Q: The target is a PAAR domain-containing protein from Burkholderiaceae: MKKAPIRYNDFSTHNGQDTGRVVTASSTLIIDNLAAALDGDFVDCPKHGRVQLVGGNDGYVENGRYLIVHRCKTTCGAEVLASTDEFEI

The starting minibinder is: GKSVEAEMEEYADELIEKAKTASPEERKIIEAKLESFDSKYRERGSSKLIANIHFKARFLINEIWREQQ

This is the structural model for those sequences.
Amino acid sequence: MKKAPIRYNDFSTHNGQDTGRVVTASSTLIIDNLAAALDGDFVDCPKHGRVQLVGGNDGYVENGRYLIVHRCKTTCGAEVLASTDEFEI
Amino acid sequence: GKSVEAEMEEYADELIEKAKTASPEERKIIEAKLESFDSKYRERGSSKLIANIHFKARFLINEIWREQQ
């Protein structure tokens, strides 16, 4: 199933609660003026503090780091939600 | 002369072709060129075209290198 990339400032959520934001996006891929996020980029969770994105899609690798896509997890168990429908992988 | 679109596509195609036989050292060079792709064309191309070509090139190069493992 194809999923869109996560970008800077996309939301994270614990099942609709404790909404956070992607605060770093280190990819050199720029989509509608926002950089995409890679494995290890940070989310600020209001409950758990600064946490990291994990997993991602191994079809898009940037210096050993995978592209983070819709519904990827953070280290605190939140999901991140894409705000674009482009570049699904 | 060529359009900037054709120029970007040819540059990306060159990187993809070089990736097929790239040494470990050449892979680092290709990676650096991909990392600078958006800044190389930012002043001359549309952001959507740049992103599309960049994404496709990186996807195909990663497929090539994954198949060589």

How does it sit?

A: Every structure and outcome here is computed rather than measured. Two binder helices rest against target loops. On helix 2, Glu31, Glu35 and Asp38 supply hydrogen bonds. Helix 3 lays Phe55 against target Leu29, Tyr60, Phe87 and Ile89, with further packing and polar contacts running from binder Lys48 to Arg66.

Q: What happens with asparagine in place of the binder's Glu35?

A: The variant ranks far higher and becomes the best design so far. Both side chains hydrogen-bond to target Asn63, but the shorter, neutral one may fit better. Binder Arg58 also trades a hydrogen bond to the target's Val61 backbone for one to its Thr28.

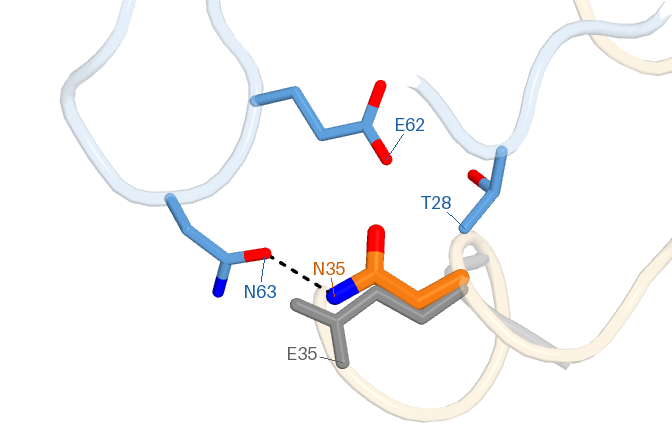
Asparagine (orange) in place of Glu35 (gray), with target Thr28, Glu62 and Asn63 (blue). Each close-up shows one of several predicted models, with close polar atoms joined by dashes; only those that persist from model to model count as bonds in the text.

Q: And leucine in place of Ala51, on helix 3?

A: It ranks far lower. Alanine nestles against target Phe87, perhaps leaving no room for more, though the variant has no reliable pose to show this.

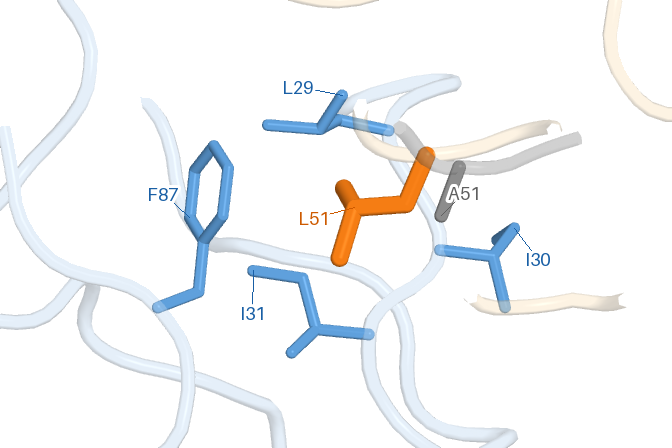
Leucine in place of Ala51, with target Leu29 and Phe87.

Q: Threonine in place of Asn35?

A: This ranks much lower, and its placement is uncertain. Threonine's branch near the backbone may suit the helix poorly or hinder bonding to target Asn63.

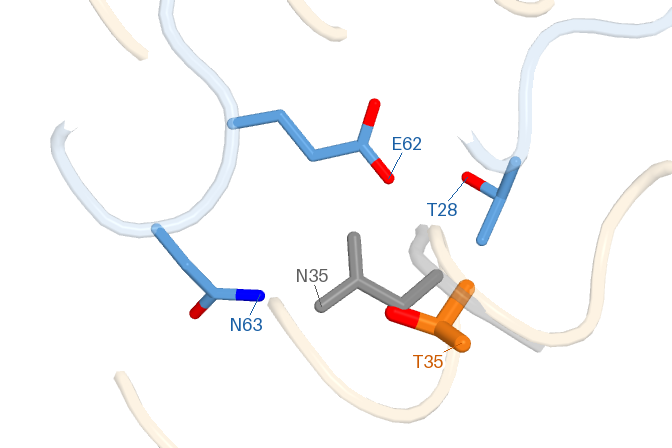
Threonine in place of Asn35, with target Thr28 and Asn63.

Q: What about aspartate in place of Arg58, on helix 3?

A: It ranks far lower, with no dependable pose. Arginine hydrogen-bonds to target Thr28 and Tyr60 and lies against its Tyr60 and Glu62. Aspartate probably falls short and repels that glutamate.

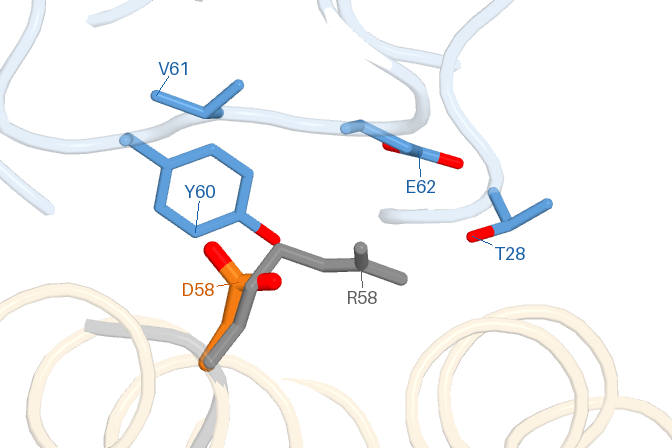
Aspartate in place of Arg58, overlaid on the earlier pose, with target Tyr60 and Glu62.

Q: Methionine in place of Arg58?

A: That ranks lower. Methionine still touches target Tyr60 but lacks arginine's hydrogen bonds and contact with target Glu62, a likely cost. Binder Glu31 also loses hold of target Asn63.

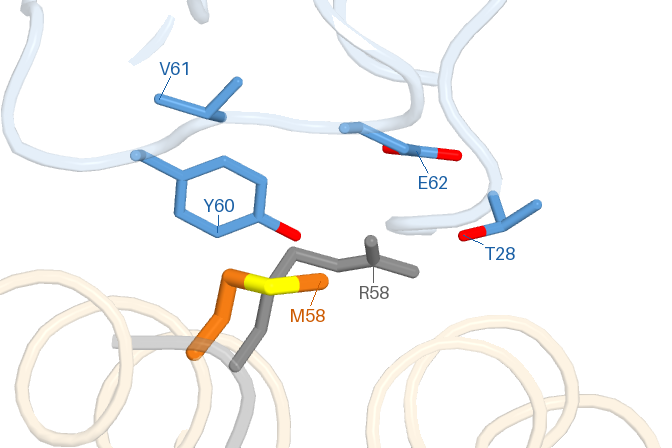
Methionine in place of Arg58, with target Thr28, Tyr60 and Glu62.

Q: And methionine in place of Asn35?

A: The variant ranks far lower and cannot be placed with confidence. A long, nonpolar chain seems a poor substitute for the amide that bonds to target Asn63.

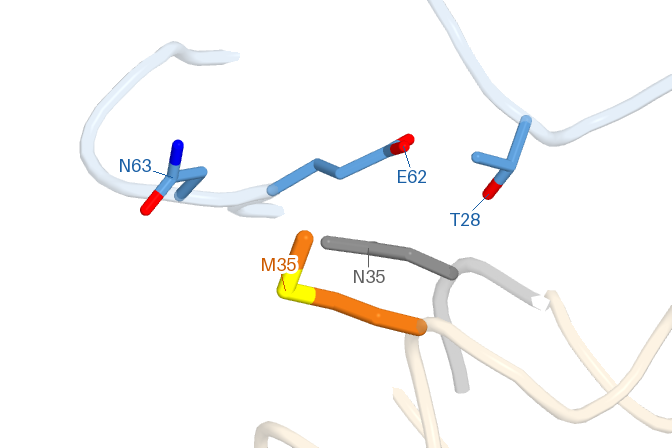
Methionine in place of Asn35, with target Glu62 and Asn63.

Q: How does methionine in place of Phe55 fare?

A: It ranks about the same, so phenylalanine stays. Methionine reaches the same four target residues, while binder Lys48 and Phe59 add packing. Hydrophobic bulk may matter more here than a ring.

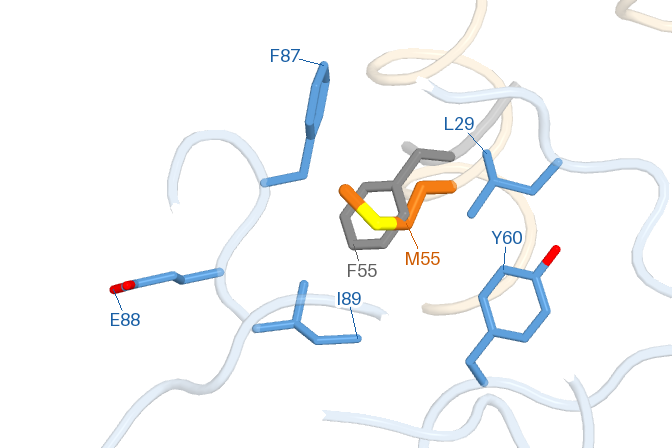
Methionine in place of Phe55, with target Leu29, Tyr60, Phe87 and Ile89.

Q: Valine in place of Arg58?

A: It ranks lower. Like methionine, valine keeps only the packing against target Tyr60, and binder Glu31 again parts from target Asn63. Packing alone apparently cannot replace arginine's polar contacts.

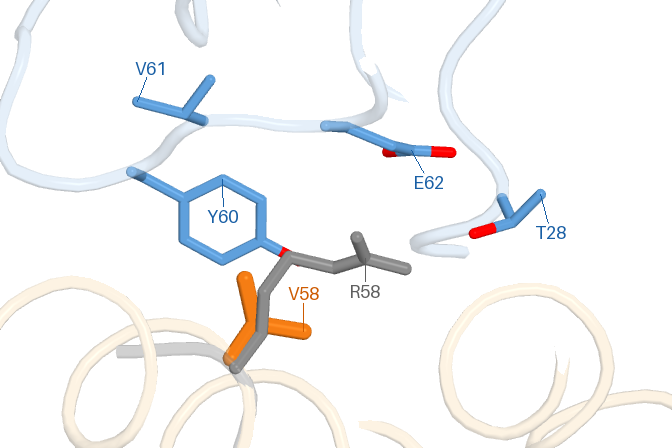
Valine in place of Arg58, with target Thr28, Tyr60 and Glu62.

Q: What of lysine in place of Asn52, on helix 3?

A: This mutation ranks higher and is carried forward. Asparagine rests on target Phe87, whereas lysine only grazes it, so the contacts do not explain the gain. Positive charge might suit the target's nearby Glu86 and Glu88.

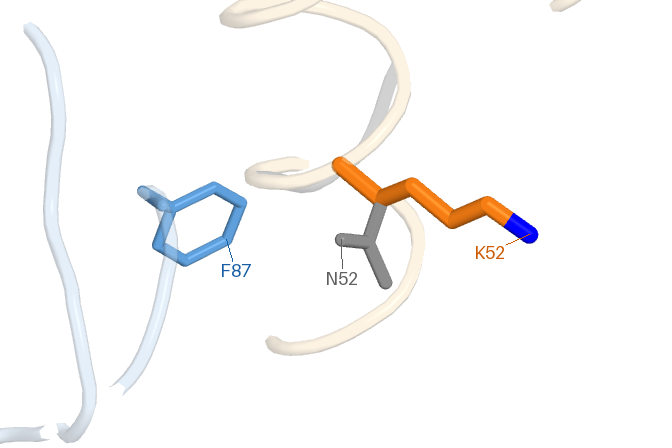
Lysine in place of Asn52, with target Phe87.

Q: Methionine in place of Asn62, further along that helix?

A: It ranks far lower. Asparagine sits against target Val61 and hydrogen-bonds to its backbone, while methionine merely brushes target Gly59 and Val61. Binder Arg58 switches from target Thr28 to that backbone, and binder Glu31 and Phe59 lose some packing. The amide looks like an anchor.

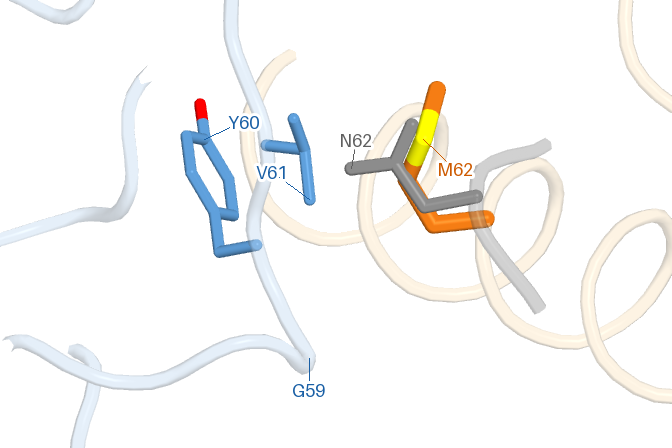
Methionine in place of Asn62, with target Gly59 and Val61.

Q: Arginine in place of Lys52?

A: The ranking hardly moves, and lysine stays. Arginine adds a salt bridge to target Glu86 and fuller contact with target Phe87, so extra contacts need not improve a design.

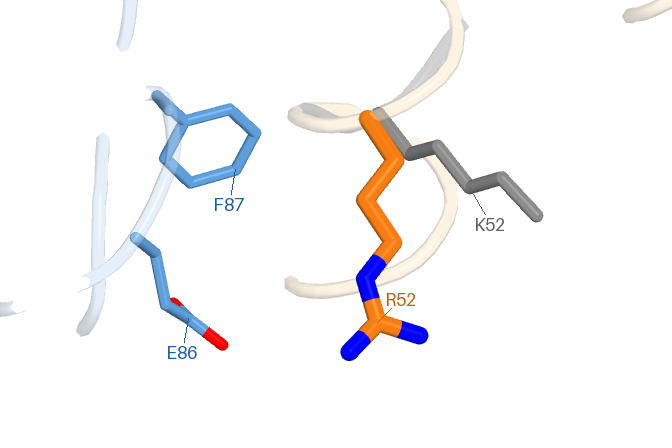
Arginine in place of Lys52, with target Glu86 and Phe87.

Q: Serine in place of Asn35?

A: It ranks about level with the best design so far, which keeps asparagine. Serine only skims target Thr28, Glu62 and Asn63, suggesting that compact size matters more than the hydrogen bond it gives up.

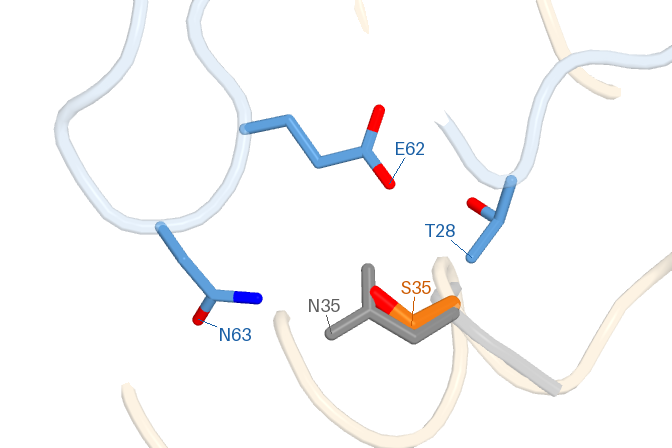
Serine in place of Asn35, with target Thr28, Glu62 and Asn63.

Q: How about leucine in place of Asp38?

A: That ranks much lower. A hydrogen bond to the backbone of target Ile30 gives way to simple packing, which probably cannot compensate. Binder His54 also loses target Leu29, and binder Arg58 its bond to target Thr28.

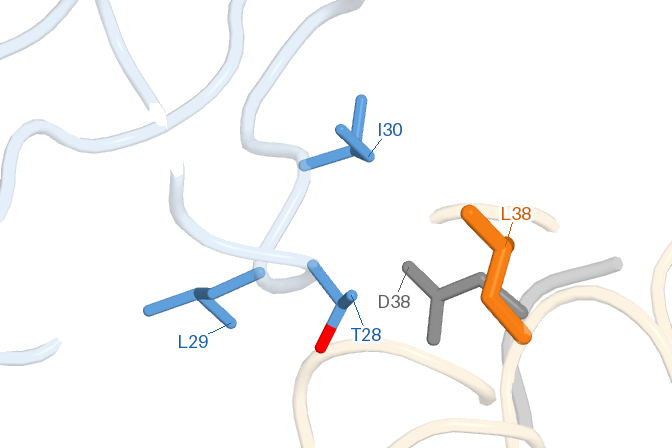
Leucine in place of Asp38, with target Thr28, Leu29 and Ile30.

Q: Phenylalanine in place of His54, on helix 3?

A: It ranks far lower. Either ring lies against target Thr28 and Leu29, but binder Glu31 and Asn35 lose their hydrogen bonds to target Asn63, while new contacts form elsewhere. The larger ring may shift the binder.

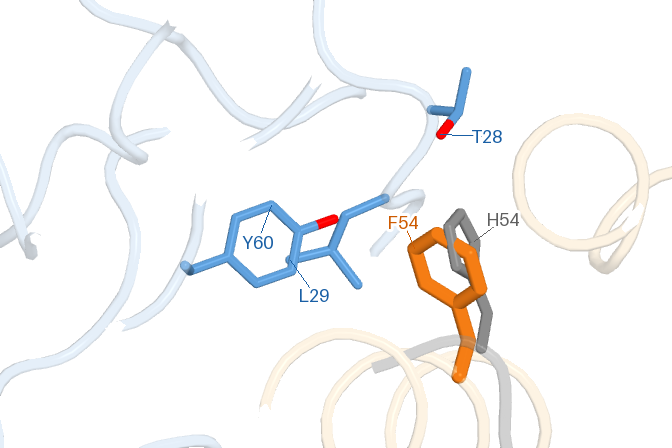
Phenylalanine in place of His54, with target Thr28 and Leu29.

Q: Aspartate in place of Asn35?

A: The rank is essentially unchanged, so asparagine remains. Aspartate keeps the bond to target Asn63 and touches target Thr28, perhaps offsetting the like charge of nearby target Glu62 and a hydrogen bond lost by binder Glu31.

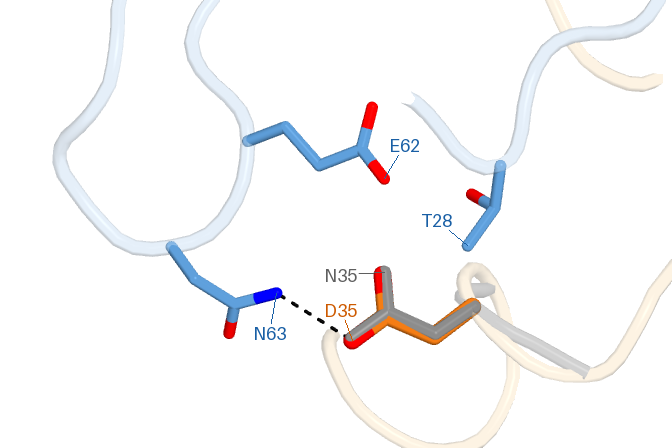
Aspartate in place of Asn35, with target Thr28, Glu62 and Asn63.

Q: And isoleucine in place of Ala51?

A: This ranks far lower, without a trustworthy pose. Together with leucine, it suggests that space beside target Phe87 is tight.

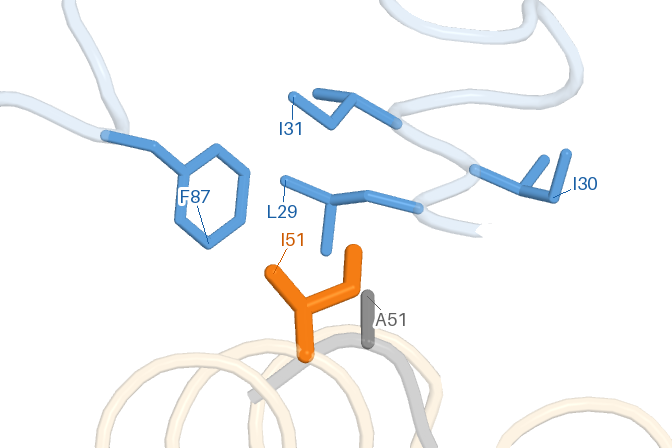
Isoleucine in place of Ala51, with target Leu29, Ile31 and Phe87.

Q: Tyrosine in place of His54?

A: The variant ranks much lower, and how it sits is unclear. Like phenylalanine, tyrosine may be too bulky for histidine's spot against target Thr28 and Leu29.

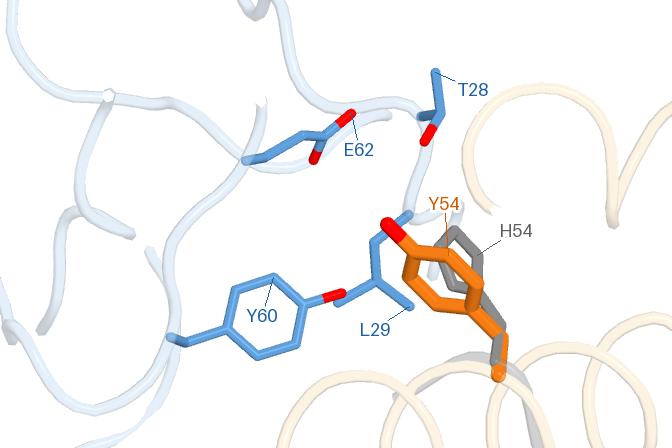
Tyrosine in place of His54, overlaid on the earlier pose, with target Thr28 and Leu29.

Q: What does leucine in place of Phe59, on helix 3, do?

A: It ranks higher and joins the best design so far. Leucine keeps contact with target Ile89 and exchanges target Gly59 for Tyr60. It may fit those hydrophobic side chains more snugly, although binder Arg58 loses its bond to target Thr28.

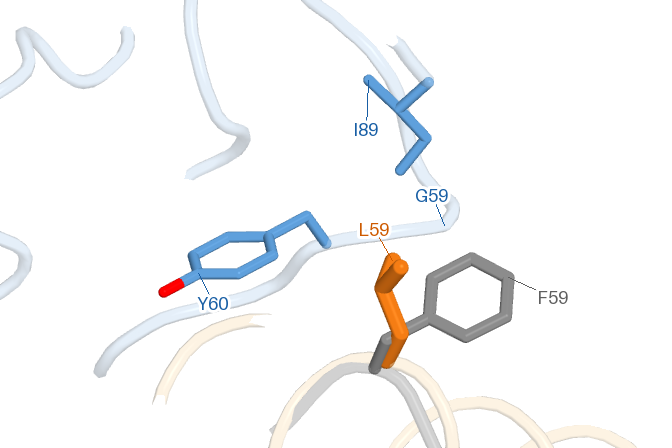
Leucine in place of Phe59, with target Gly59, Tyr60 and Ile89.

Q: Glutamine in place of Arg66?

A: The two rank about equally, and arginine is kept. Both hydrogen-bond to the backbone of target Asp58, so the charge seems dispensable. Binder Asn62 adds a bond to the backbone of target Gly59.

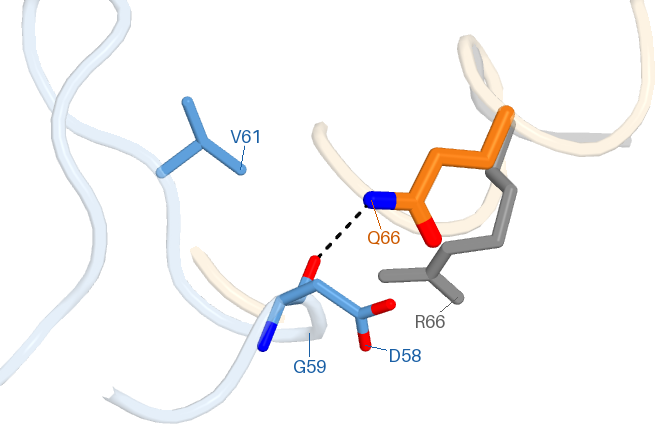
Glutamine in place of Arg66, with target Asp58 and Gly59.

Q: Which design is best overall?

A: The one carrying Asn35, Lys52 and Leu59, which ranks far higher than the start and has a confidently predicted interface: GKSVEAEMEEYADELIEKAKTASPEERKIIEAKLNSFDSKYRERGSSKLIAKIHFKARLLINEIWREQQ

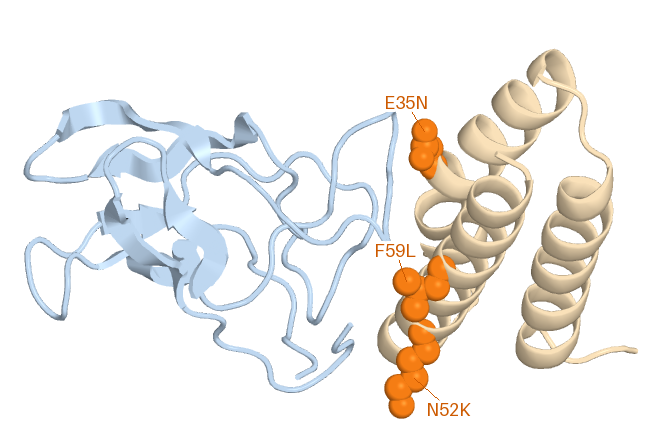
The final complex, with the target pale blue, the binder pale orange and the mutated side chains as orange spheres.

Q: So what does this target want from a binder?

A: The predictions favor a hydrophobic center bordered by hydrogen bonds. Phenylalanine or methionine at binder position 55 and leucine at 59 cover target Leu29, Tyr60, Phe87 and Ile89. Around them, binder Asp38 and Asn62 bond to the target's loop backbone, and binder Arg58 combines packing with a hydrogen bond to target Tyr60. The predictions also favor asparagine, serine or aspartate at binder position 35 and a positive residue at 52, while 66 accepts arginine or glutamine.

They disfavor enlarging the binder's Ala51 or His54, putting threonine or a long side chain at 35, making 58 acidic, and trading the polar groups at 38, 58 or 62 for hydrophobic ones.